# Side-chain changes at an antibody interface with HPr

The target is the phosphocarrier protein HPr from Mycoplasmatota.

Target sequence: MEREFVVTNEQGIHARPATKLVQLANDFSADLDLLYKGSTVDLKSIMGVLSLGVTRGSLVVIRANGEDENEAIKQITKFFQELNN

Starting antibody Fv: VH: QVQLQESGPGLVKPSETLSLTCTVSGGSISGHIWSWIRQPPGKGLEWIGYIDGNGYASYNPSLKSRVTISVDTAKNQFSLNLNSVTAADTAVYYCARNLLLFDEDDYPSLAIDVWGQGTPVTVSS VL: DIVMTQSPLSLPVTPGEPASMSCRSSQSLLPSGQAILVDWYLQKPGQSPQLLIYLNSNRFSGVSDRFSGSGSGTNFTLKISRVEAEDVGVYYCMQSNIKSGTFGPGTKVDIK

Modelled complex:
């Protein structure tokens, strides 16, 4: 299952938002990936997510695969809605 | 009280692979960042690389072609493999835990708050 | 490629007097635009290193208030307000970021 997001907050997915996103991802058993500019990282890895340097205006894709993939995508969607606020 | 203990052979022959393991006690390896550092005899500290609990690693560019760091969350351990060693790889090897810290502009840094005891490794014929 | 240098490489001290040492980075910014952030470590004789200062100026838990860090850009300073015999060892600065870390060569502090 994949879902696209545009990151519109001023600093992108920076330190504190990245920490919260990774903490959220670790609540689910599904495999979760963050795709950005041709790179793929484990969404459960704080160093992987920080290394991507996702900036404002960027398109990212979240890929979920597992038993709780639907709930994972729902909560990640909520995270991005709050981040972009 | 997190404690780190290095283990592995103290003597490695040239061209072989140096393999070390760090056992973490008093805390979980998951959710933290872990480093390997070395110190040649009478010389300064050199960062080798780090790994997070999910297996993402970053390496010193000068060693990247020869080094692999891995994590085993079930054993609460992380490991170092350094291939094709020479006498220049003779050093005390430390495992360590990093703190993920953020400055006023939310940029990350990785201070090292817990160090292992260090294990001497000699590369010799 | 960030190079860290330290000055002096050897620092003889007298107990009770202040001491100061510096760390310098080859660049003021990382490629990402992040400013250089420096941590300071003390390695006492025969021991593993220990963290003293993080993020340029913050004392780590349990570190004496005799130690202070300062600096920005390319210049960073560690000061000891009153040297004690237990302060003997090698002081390393280190810059770190999510991709890499670089130690300076160390300042060896000895009693005169």
């Amino acid at each position: 299952m994949e879902r696209e997001f545009v990151v519109t907050n001023e600093q992108g997915i920076h330190a504190r938002p990245a920490t919260k996103l990774v903490q959220l991802a670790n609540d689910f058993s599904a495999d979760l990936d963050l795709l950005y500019k041709g790179s793929t990282v484990d969404l459960k890895s704080i160093m992987g997510v920080l290394s991507l340097g996702v900036t404002r205006g960027s398109l990212v894709v979240i890929r979920a695969n597992g038993e709780d993939e639907n709930e994972a995508i729902k909560q990640i969607t909520k995270f991005f809605q709050e981040l972009n606020n | 009280q997190v404690q780190l203990q290095e283990s592995g052979p103290g003597l490695v022959k040239p061209s072989e692979t140096l393999s070390l393991t760090c056992t973490v006690s008093g805390g979980s390896i998951s959710g933290h960042i872990w480093s390997w550092i070395r110190q040649p005899p009478g010389k300064g500290l050199e960062w080798i690389g780090y790994i997070d609990g999910n297996g993402y690693a970053s390496y010193n560019p000068s060693l990247k072609s020869r080094v692999t760091i891995s994590v085993d969350t079930a054993k609460n351990q992380f490991s170092l493999n350094l291939n094709s060693v020479t006498a220049a790889d003779t050093a005390v090897y430390y495992c360590a835990r990093n703190l993920l810290l953020f400055d006023e502009d939310d940029y990350p840094s990785l201070a090292i708050d817990v160090w292992g005891q260090g294990t001497p490794v000699t590369v010799s014929s | 490629d960030i190079v860290m240098t330290q000055s002096p490489l050897s620092l003889p001290v007298t107990p009770g007097e202040p001491a100061s040492m510096s760390c310098r980075s080859s660049q003021s910014l990382l490629p990402s635009g992040q400013a250089i952030l420096v941590d300071w470590y003390l390695q006492k004789p025969g021991q593993s290193p220990q963290l003293l200062i993080y993020l340029n100026s913050n004392r780590f838990s349990g570190v004496s208030d005799r130690f202070s860090g300062s600096g920005s850009g390319t210049n960073f300073t560690l000061k000891i307000s009153r040297v004690e015999a237990e302060d003997v060892g090698v002081y390393y600065c280190m810059q770190s970021n999510i991709k890499s870390g670089t130690f300076g060569p160390g300042t060896k502090v000895d009693i005169k």

All structures and effects on binding described here are computational predictions, and none has been measured.

## CDR-H2 and the surface around target S45

The H:D52L change seems to hurt predicted binding severely. (H: and L: mark the binder's heavy and light chains, target residues have no prefix, and each chain is numbered sequentially.) In the starting design, H:D52 lies against S45 and M47 and forms hydrogen bonds with S45 and the backbone of M47. Leucine is similar in size, but its side chain cannot accept these bonds, which may explain why the candidate has no reliably modelled binding mode. The starting design remains the parent sequence, on which the next change is made.

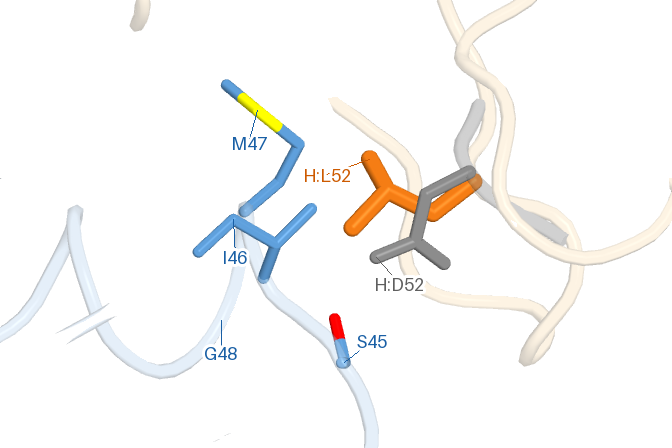
H:D52L laid onto the earlier design's pose, with the old side chain in gray, the new one in orange and target S45, I46, M47 and G48 in blue. Only one of the repeated predictions is pictured each time, with dashes for its possible hydrogen bonds; the discussion ignores those that don't recur across predictions.

The H:N54R candidate is predicted to be a far better binder of HPr than the parent sequence. Asparagine rests against K44 and S45; arginine keeps those contacts and adds a salt bridge to D42. The long, positive side chain also comes close to the like charge of K44, but the new pairing apparently outweighs any repulsion. H:N54R is carried forward.

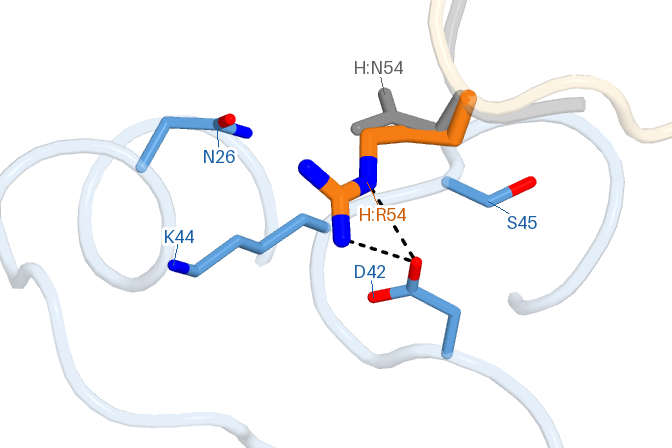
H:N54R with target N26, D42, K44 and S45.

Given H:D52Y + H:Y56G, predicted binding drops sharply. In the parent sequence, H:D52 bonds to S45 and the M47 backbone, while H:Y56 covers M47 and G48 and forms a hydrogen bond with S51. The candidate cannot be placed on the target with confidence. Crowding at H:52 and the loss of a ring at H:56 are both plausible causes, which this pair cannot separate, and neither change is kept.

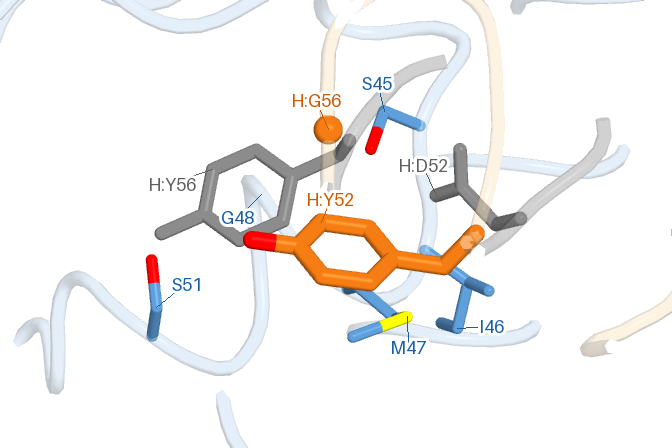
H:D52Y + H:Y56G laid onto the earlier design's pose, with target S45, I46, M47, G48 and S51.

After H:Y56F + H:S58N, modelled binding of the target improves. H:F56 gives up the hydrogen bond to S51, but its ring lies across M47, G48 and S51, suggesting that the hydroxyl is dispensable. Position H:58 trades a glancing contact with M47 for one with S51, and the charge of H:R54 is no longer close to that of K44. The gain cannot be assigned to either change alone, and both enter the parent sequence.

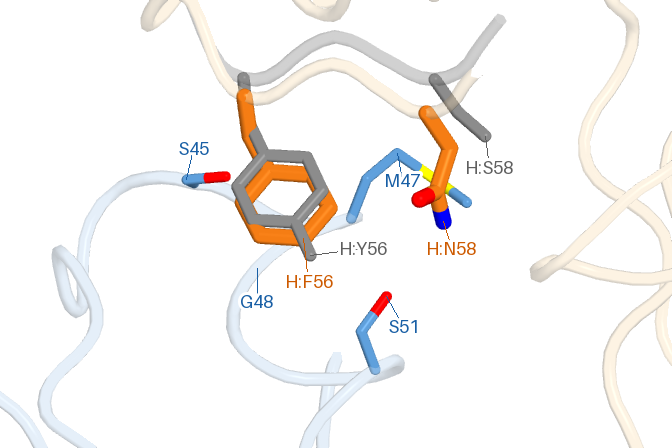
H:Y56F + H:S58N with target S45, M47, G48 and S51.

## The heavy chain around target I46 and M47

H:L100M on the binder brings predicted binding down relative to the parent sequence. Methionine meets I46 and L50, just as leucine does. Elsewhere in CDR-H3, H:D106 gains contact with H14 and R16, and H:P108 with A15, while H:L110 loses M47. These shifts do not clearly explain the decline, although branched leucine may fit at less cost than flexible methionine. Leucine is retained.

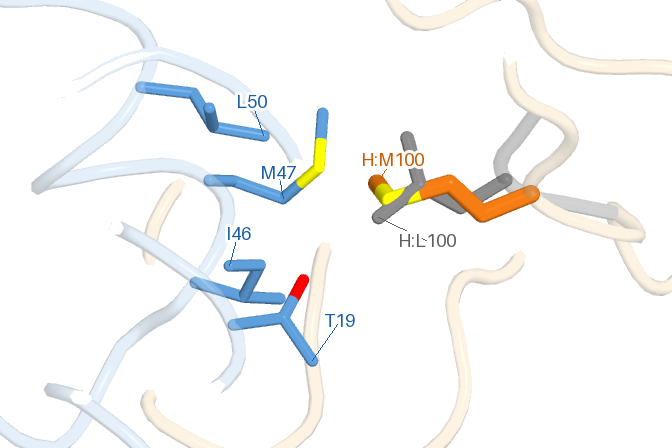
H:L100M with target T19, I46, M47 and L50.

The H:D52Y change, now made alone, seems to hurt computed binding badly. The parent's hydrogen bonds to S45 and the M47 backbone give way to a complex with no dependable arrangement, so tyrosine is damaging even when H:56 keeps its ring. Together with the leucine result, this suggests that the site requires a compact hydrogen-bond acceptor. Aspartate would suit the start of a target helix, where backbone NH groups are typically exposed, and it stays in place.

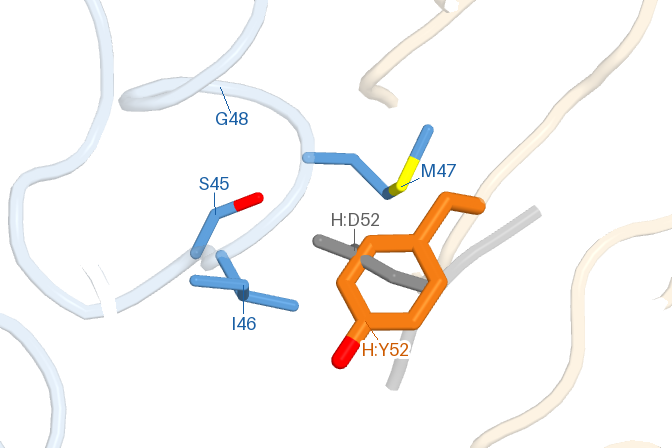
H:D52Y with target S45, I46, M47 and G48.

With H:R54S + H:L110I, the candidate is expected to be a far worse binder than the parent sequence. Serine touches S45 and bonds to the backbone of K44, but the salt bridge to D42 disappears. H:I110 only grazes M47, against which leucine sits more fully, and H:I33 loses contact with I46. The earlier gain from arginine makes the missing salt bridge a likely contributor, though looser nonpolar packing may share the blame. Both changes are discarded.

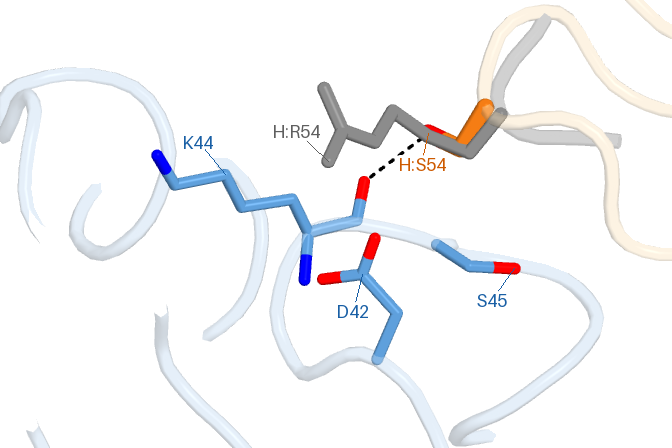
H:R54S with target D42, K44 and S45.

## CDR-L3 and the middle of CDR-H3

Given L:K99F, predicted binding stays about level. Lysine and phenylalanine each make only marginal contact with S51, so exchanging a charge for an aromatic ring appears to matter little in this setting. The parent sequence is unchanged.

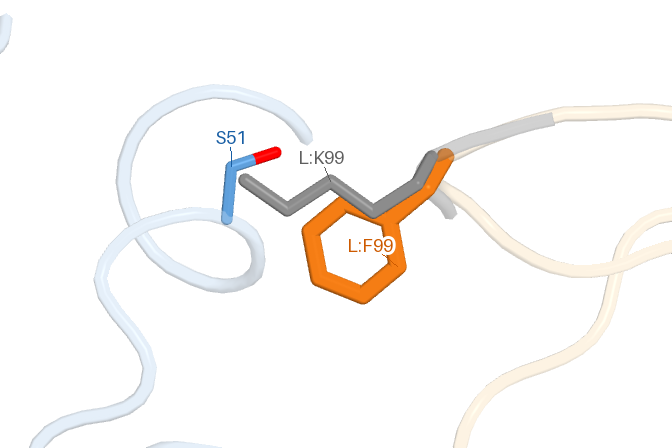
L:K99F with target S51.

Computed binding after H:D105A remains comparable to that of the parent sequence. Neither aspartate nor alanine maintains contact with the target, which probably explains why removing the charge has so little effect. The change is not adopted.

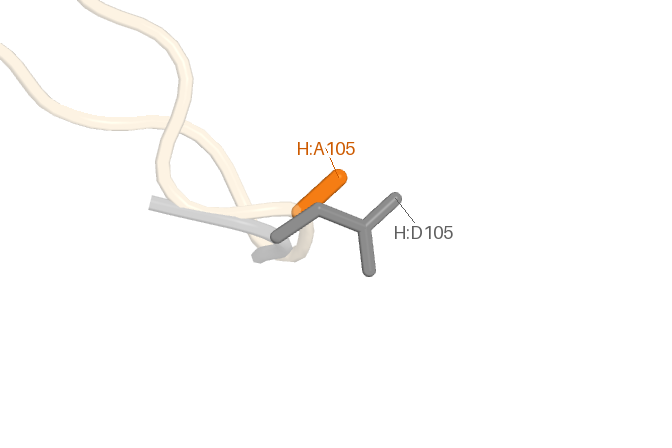
H:D105A, with no target residue near enough to be drawn.

H:P108L on the binder leaves predicted binding essentially flat. Proline sits against L50, whereas leucine only brushes it. Contact appears between H:N58 and M47, along with hydrogen bonds from the H:D103 backbone to R16 and from H:D106 to H14. Meanwhile H:L100 parts from L50, H:D106 from A15 and H:L110 from M47. The gains and losses may roughly cancel, and the parent sequence keeps proline.

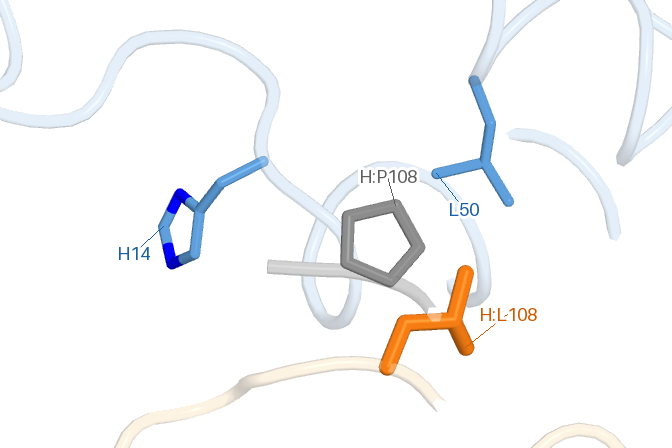
H:P108L with target H14 and L50.

The combination H:P108D + L:K99F seems to help predicted binding. H:D108 lies against A15, whereas proline meets L50, and L:F99 now settles onto S51, which lysine only skims. H:L100 also moves from L50 to A15, H:N58 reaches M47, and the H:D103 backbone bonds to R16, while H:D106 loses A15 and H:L110 loses M47. Because L:K99F alone has little effect on the same parent, the gain probably depends on H:P108D, by itself or in concert with the phenylalanine. An acidic side chain may suit the neighbourhood of H14 and R16, although H:D108 forms no salt bridge in the model. This candidate becomes the parent sequence.

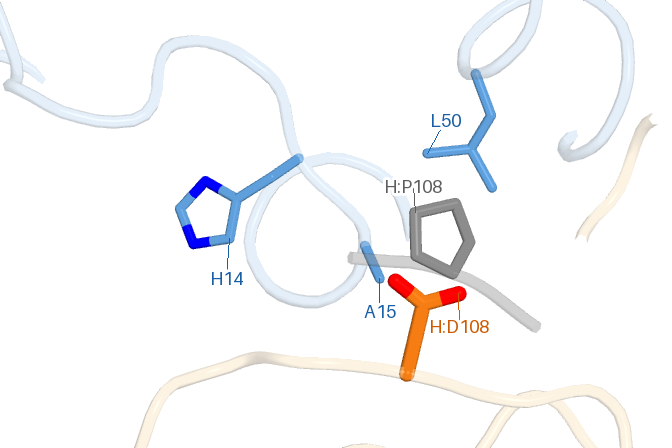
H:P108D with target H14, A15 and L50.

## The heavy-chain loops facing target A15 and G48

The H:F56H + H:L100T candidate is predicted to be a much poorer binder than the parent sequence. Histidine preserves the ring's contacts with M47 and G48 but loses S51. Threonine has no lasting contact with the target, whereas leucine touches A15 and I46. Both replacements are smaller and more polar, so reduced nonpolar coverage is a reasonable explanation, though their shares are unknown. Neither is kept.

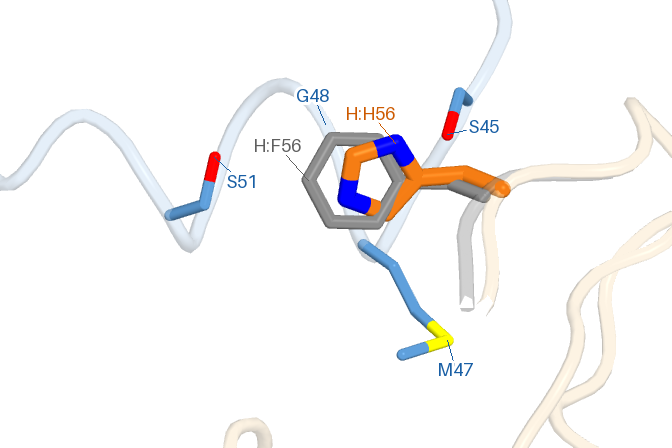
H:F56H with target S45, M47, G48 and S51.

Given H:F102R, modelled binding falls steeply. Phenylalanine rests on A15 and R16, while arginine finds no stable partner on the target. H:D106 also stops packing against R16, and new contacts of H:D52 with I46 and H:L100 with L50 evidently do not compensate. The likely cost is the loss of the ring, compounded by a positive charge introduced near R16. Phenylalanine is retained.

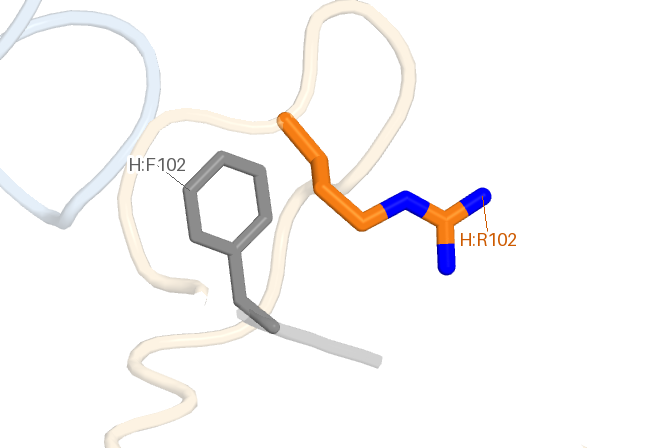
H:F102R, with the old binder laid onto the new pose and no target residue near enough to be drawn.

After H:F56N, predicted binding of the target deteriorates. Asparagine forms a hydrogen bond with S45 but gives up the contacts with M47, G48 and S51. Since glycine has no side chain, G48 presumably leaves a flat patch that a broad ring covers better than a small amide can. The parent sequence keeps H:F56.

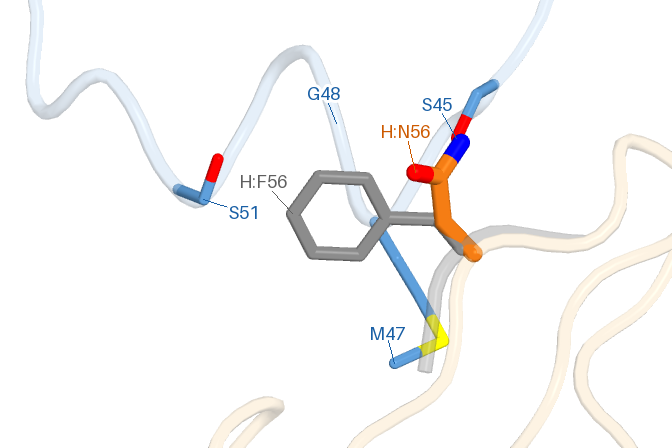
H:F56N with target S45, M47, G48 and S51.

H:I51E + H:D105E on the binder sends predicted binding far below that of the parent sequence. The faint contact of H:I51 with M47 vanishes, and either acid at H:105 only grazes Q11. Such small differences do not explain so large a loss. Glutamate at H:51 might disturb the fold that supports CDR-H2, but that change is not tested alone. The pair is discarded.

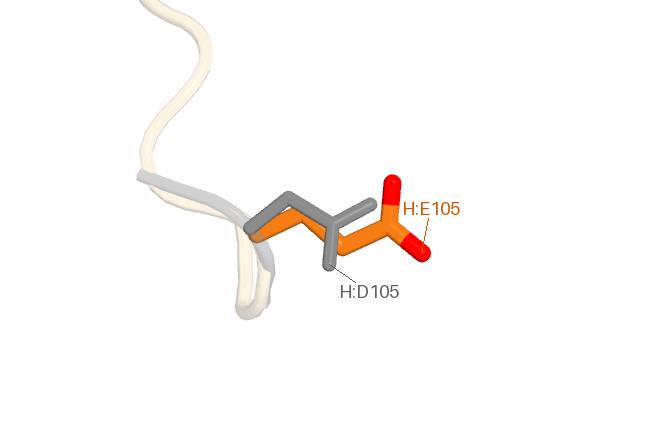
H:D105E, with no target residue near enough to be drawn.

## The interface as a whole

The best design carries H:N54R + H:Y56F + H:S58N + H:P108D + L:K99F. It is predicted to bind far better than the starting design, and its interface is modelled with confidence.

Final sequence: VH: QVQLQESGPGLVKPSETLSLTCTVSGGSISGHIWSWIRQPPGKGLEWIGYIDGRGFANYNPSLKSRVTISVDTAKNQFSLNLNSVTAADTAVYYCARNLLLFDEDDYDSLAIDVWGQGTPVTVSS VL: DIVMTQSPLSLPVTPGEPASMSCRSSQSLLPSGQAILVDWYLQKPGQSPQLLIYLNSNRFSGVSDRFSGSGSGTNFTLKISRVEAEDVGVYYCMQSNIFSGTFGPGTKVDIK

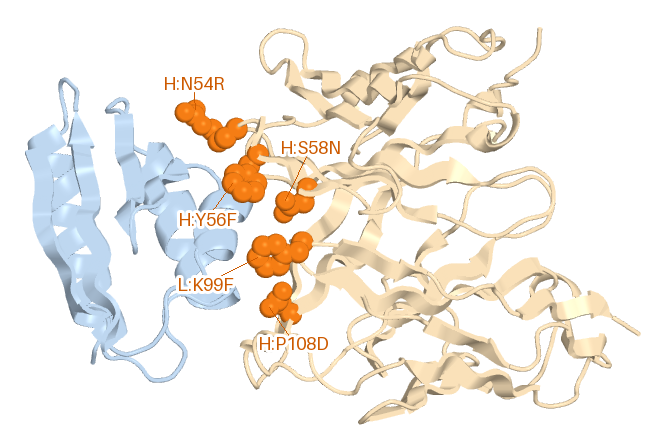
The whole final complex, with the target in pale blue, the binder in pale orange and the side chains that differ from the start as orange spheres.

Along the stretch from D42 to S51, the predictions favor specific polar contacts surrounded by nonpolar ones. Aspartate at H:52 bonds to S45 and the backbone of I46 and M47, and arginine at H:54 reaches D42. A ring at H:56, phenylalanine in the best design, covers M47, G48 and S51. H:I33, H:Y50 and H:N58 help enclose M47, while L:I98 and L:F99 meet the same helix around S51.

Around H14, A15 and R16, the predictions favor hydrophobic side chains with acidic neighbours. Leucine at H:100 spans A15 and I46, and phenylalanine at H:102 lies on A15 and R16. H:D106 bonds to H14 and forms a salt bridge with R16, which the H:D103 backbone also holds. Aspartate at H:108 is favored in the company of L:F99, whereas H:105 tolerates alanine.

The predictions argue against hydrophobic or bulky replacements at H:52, a small polar residue at H:56, methionine at H:100 and a positive charge at H:102. Less certainly, because the evidence comes from paired changes, they also disfavor serine at H:54, threonine at H:100 and glutamate at H:51.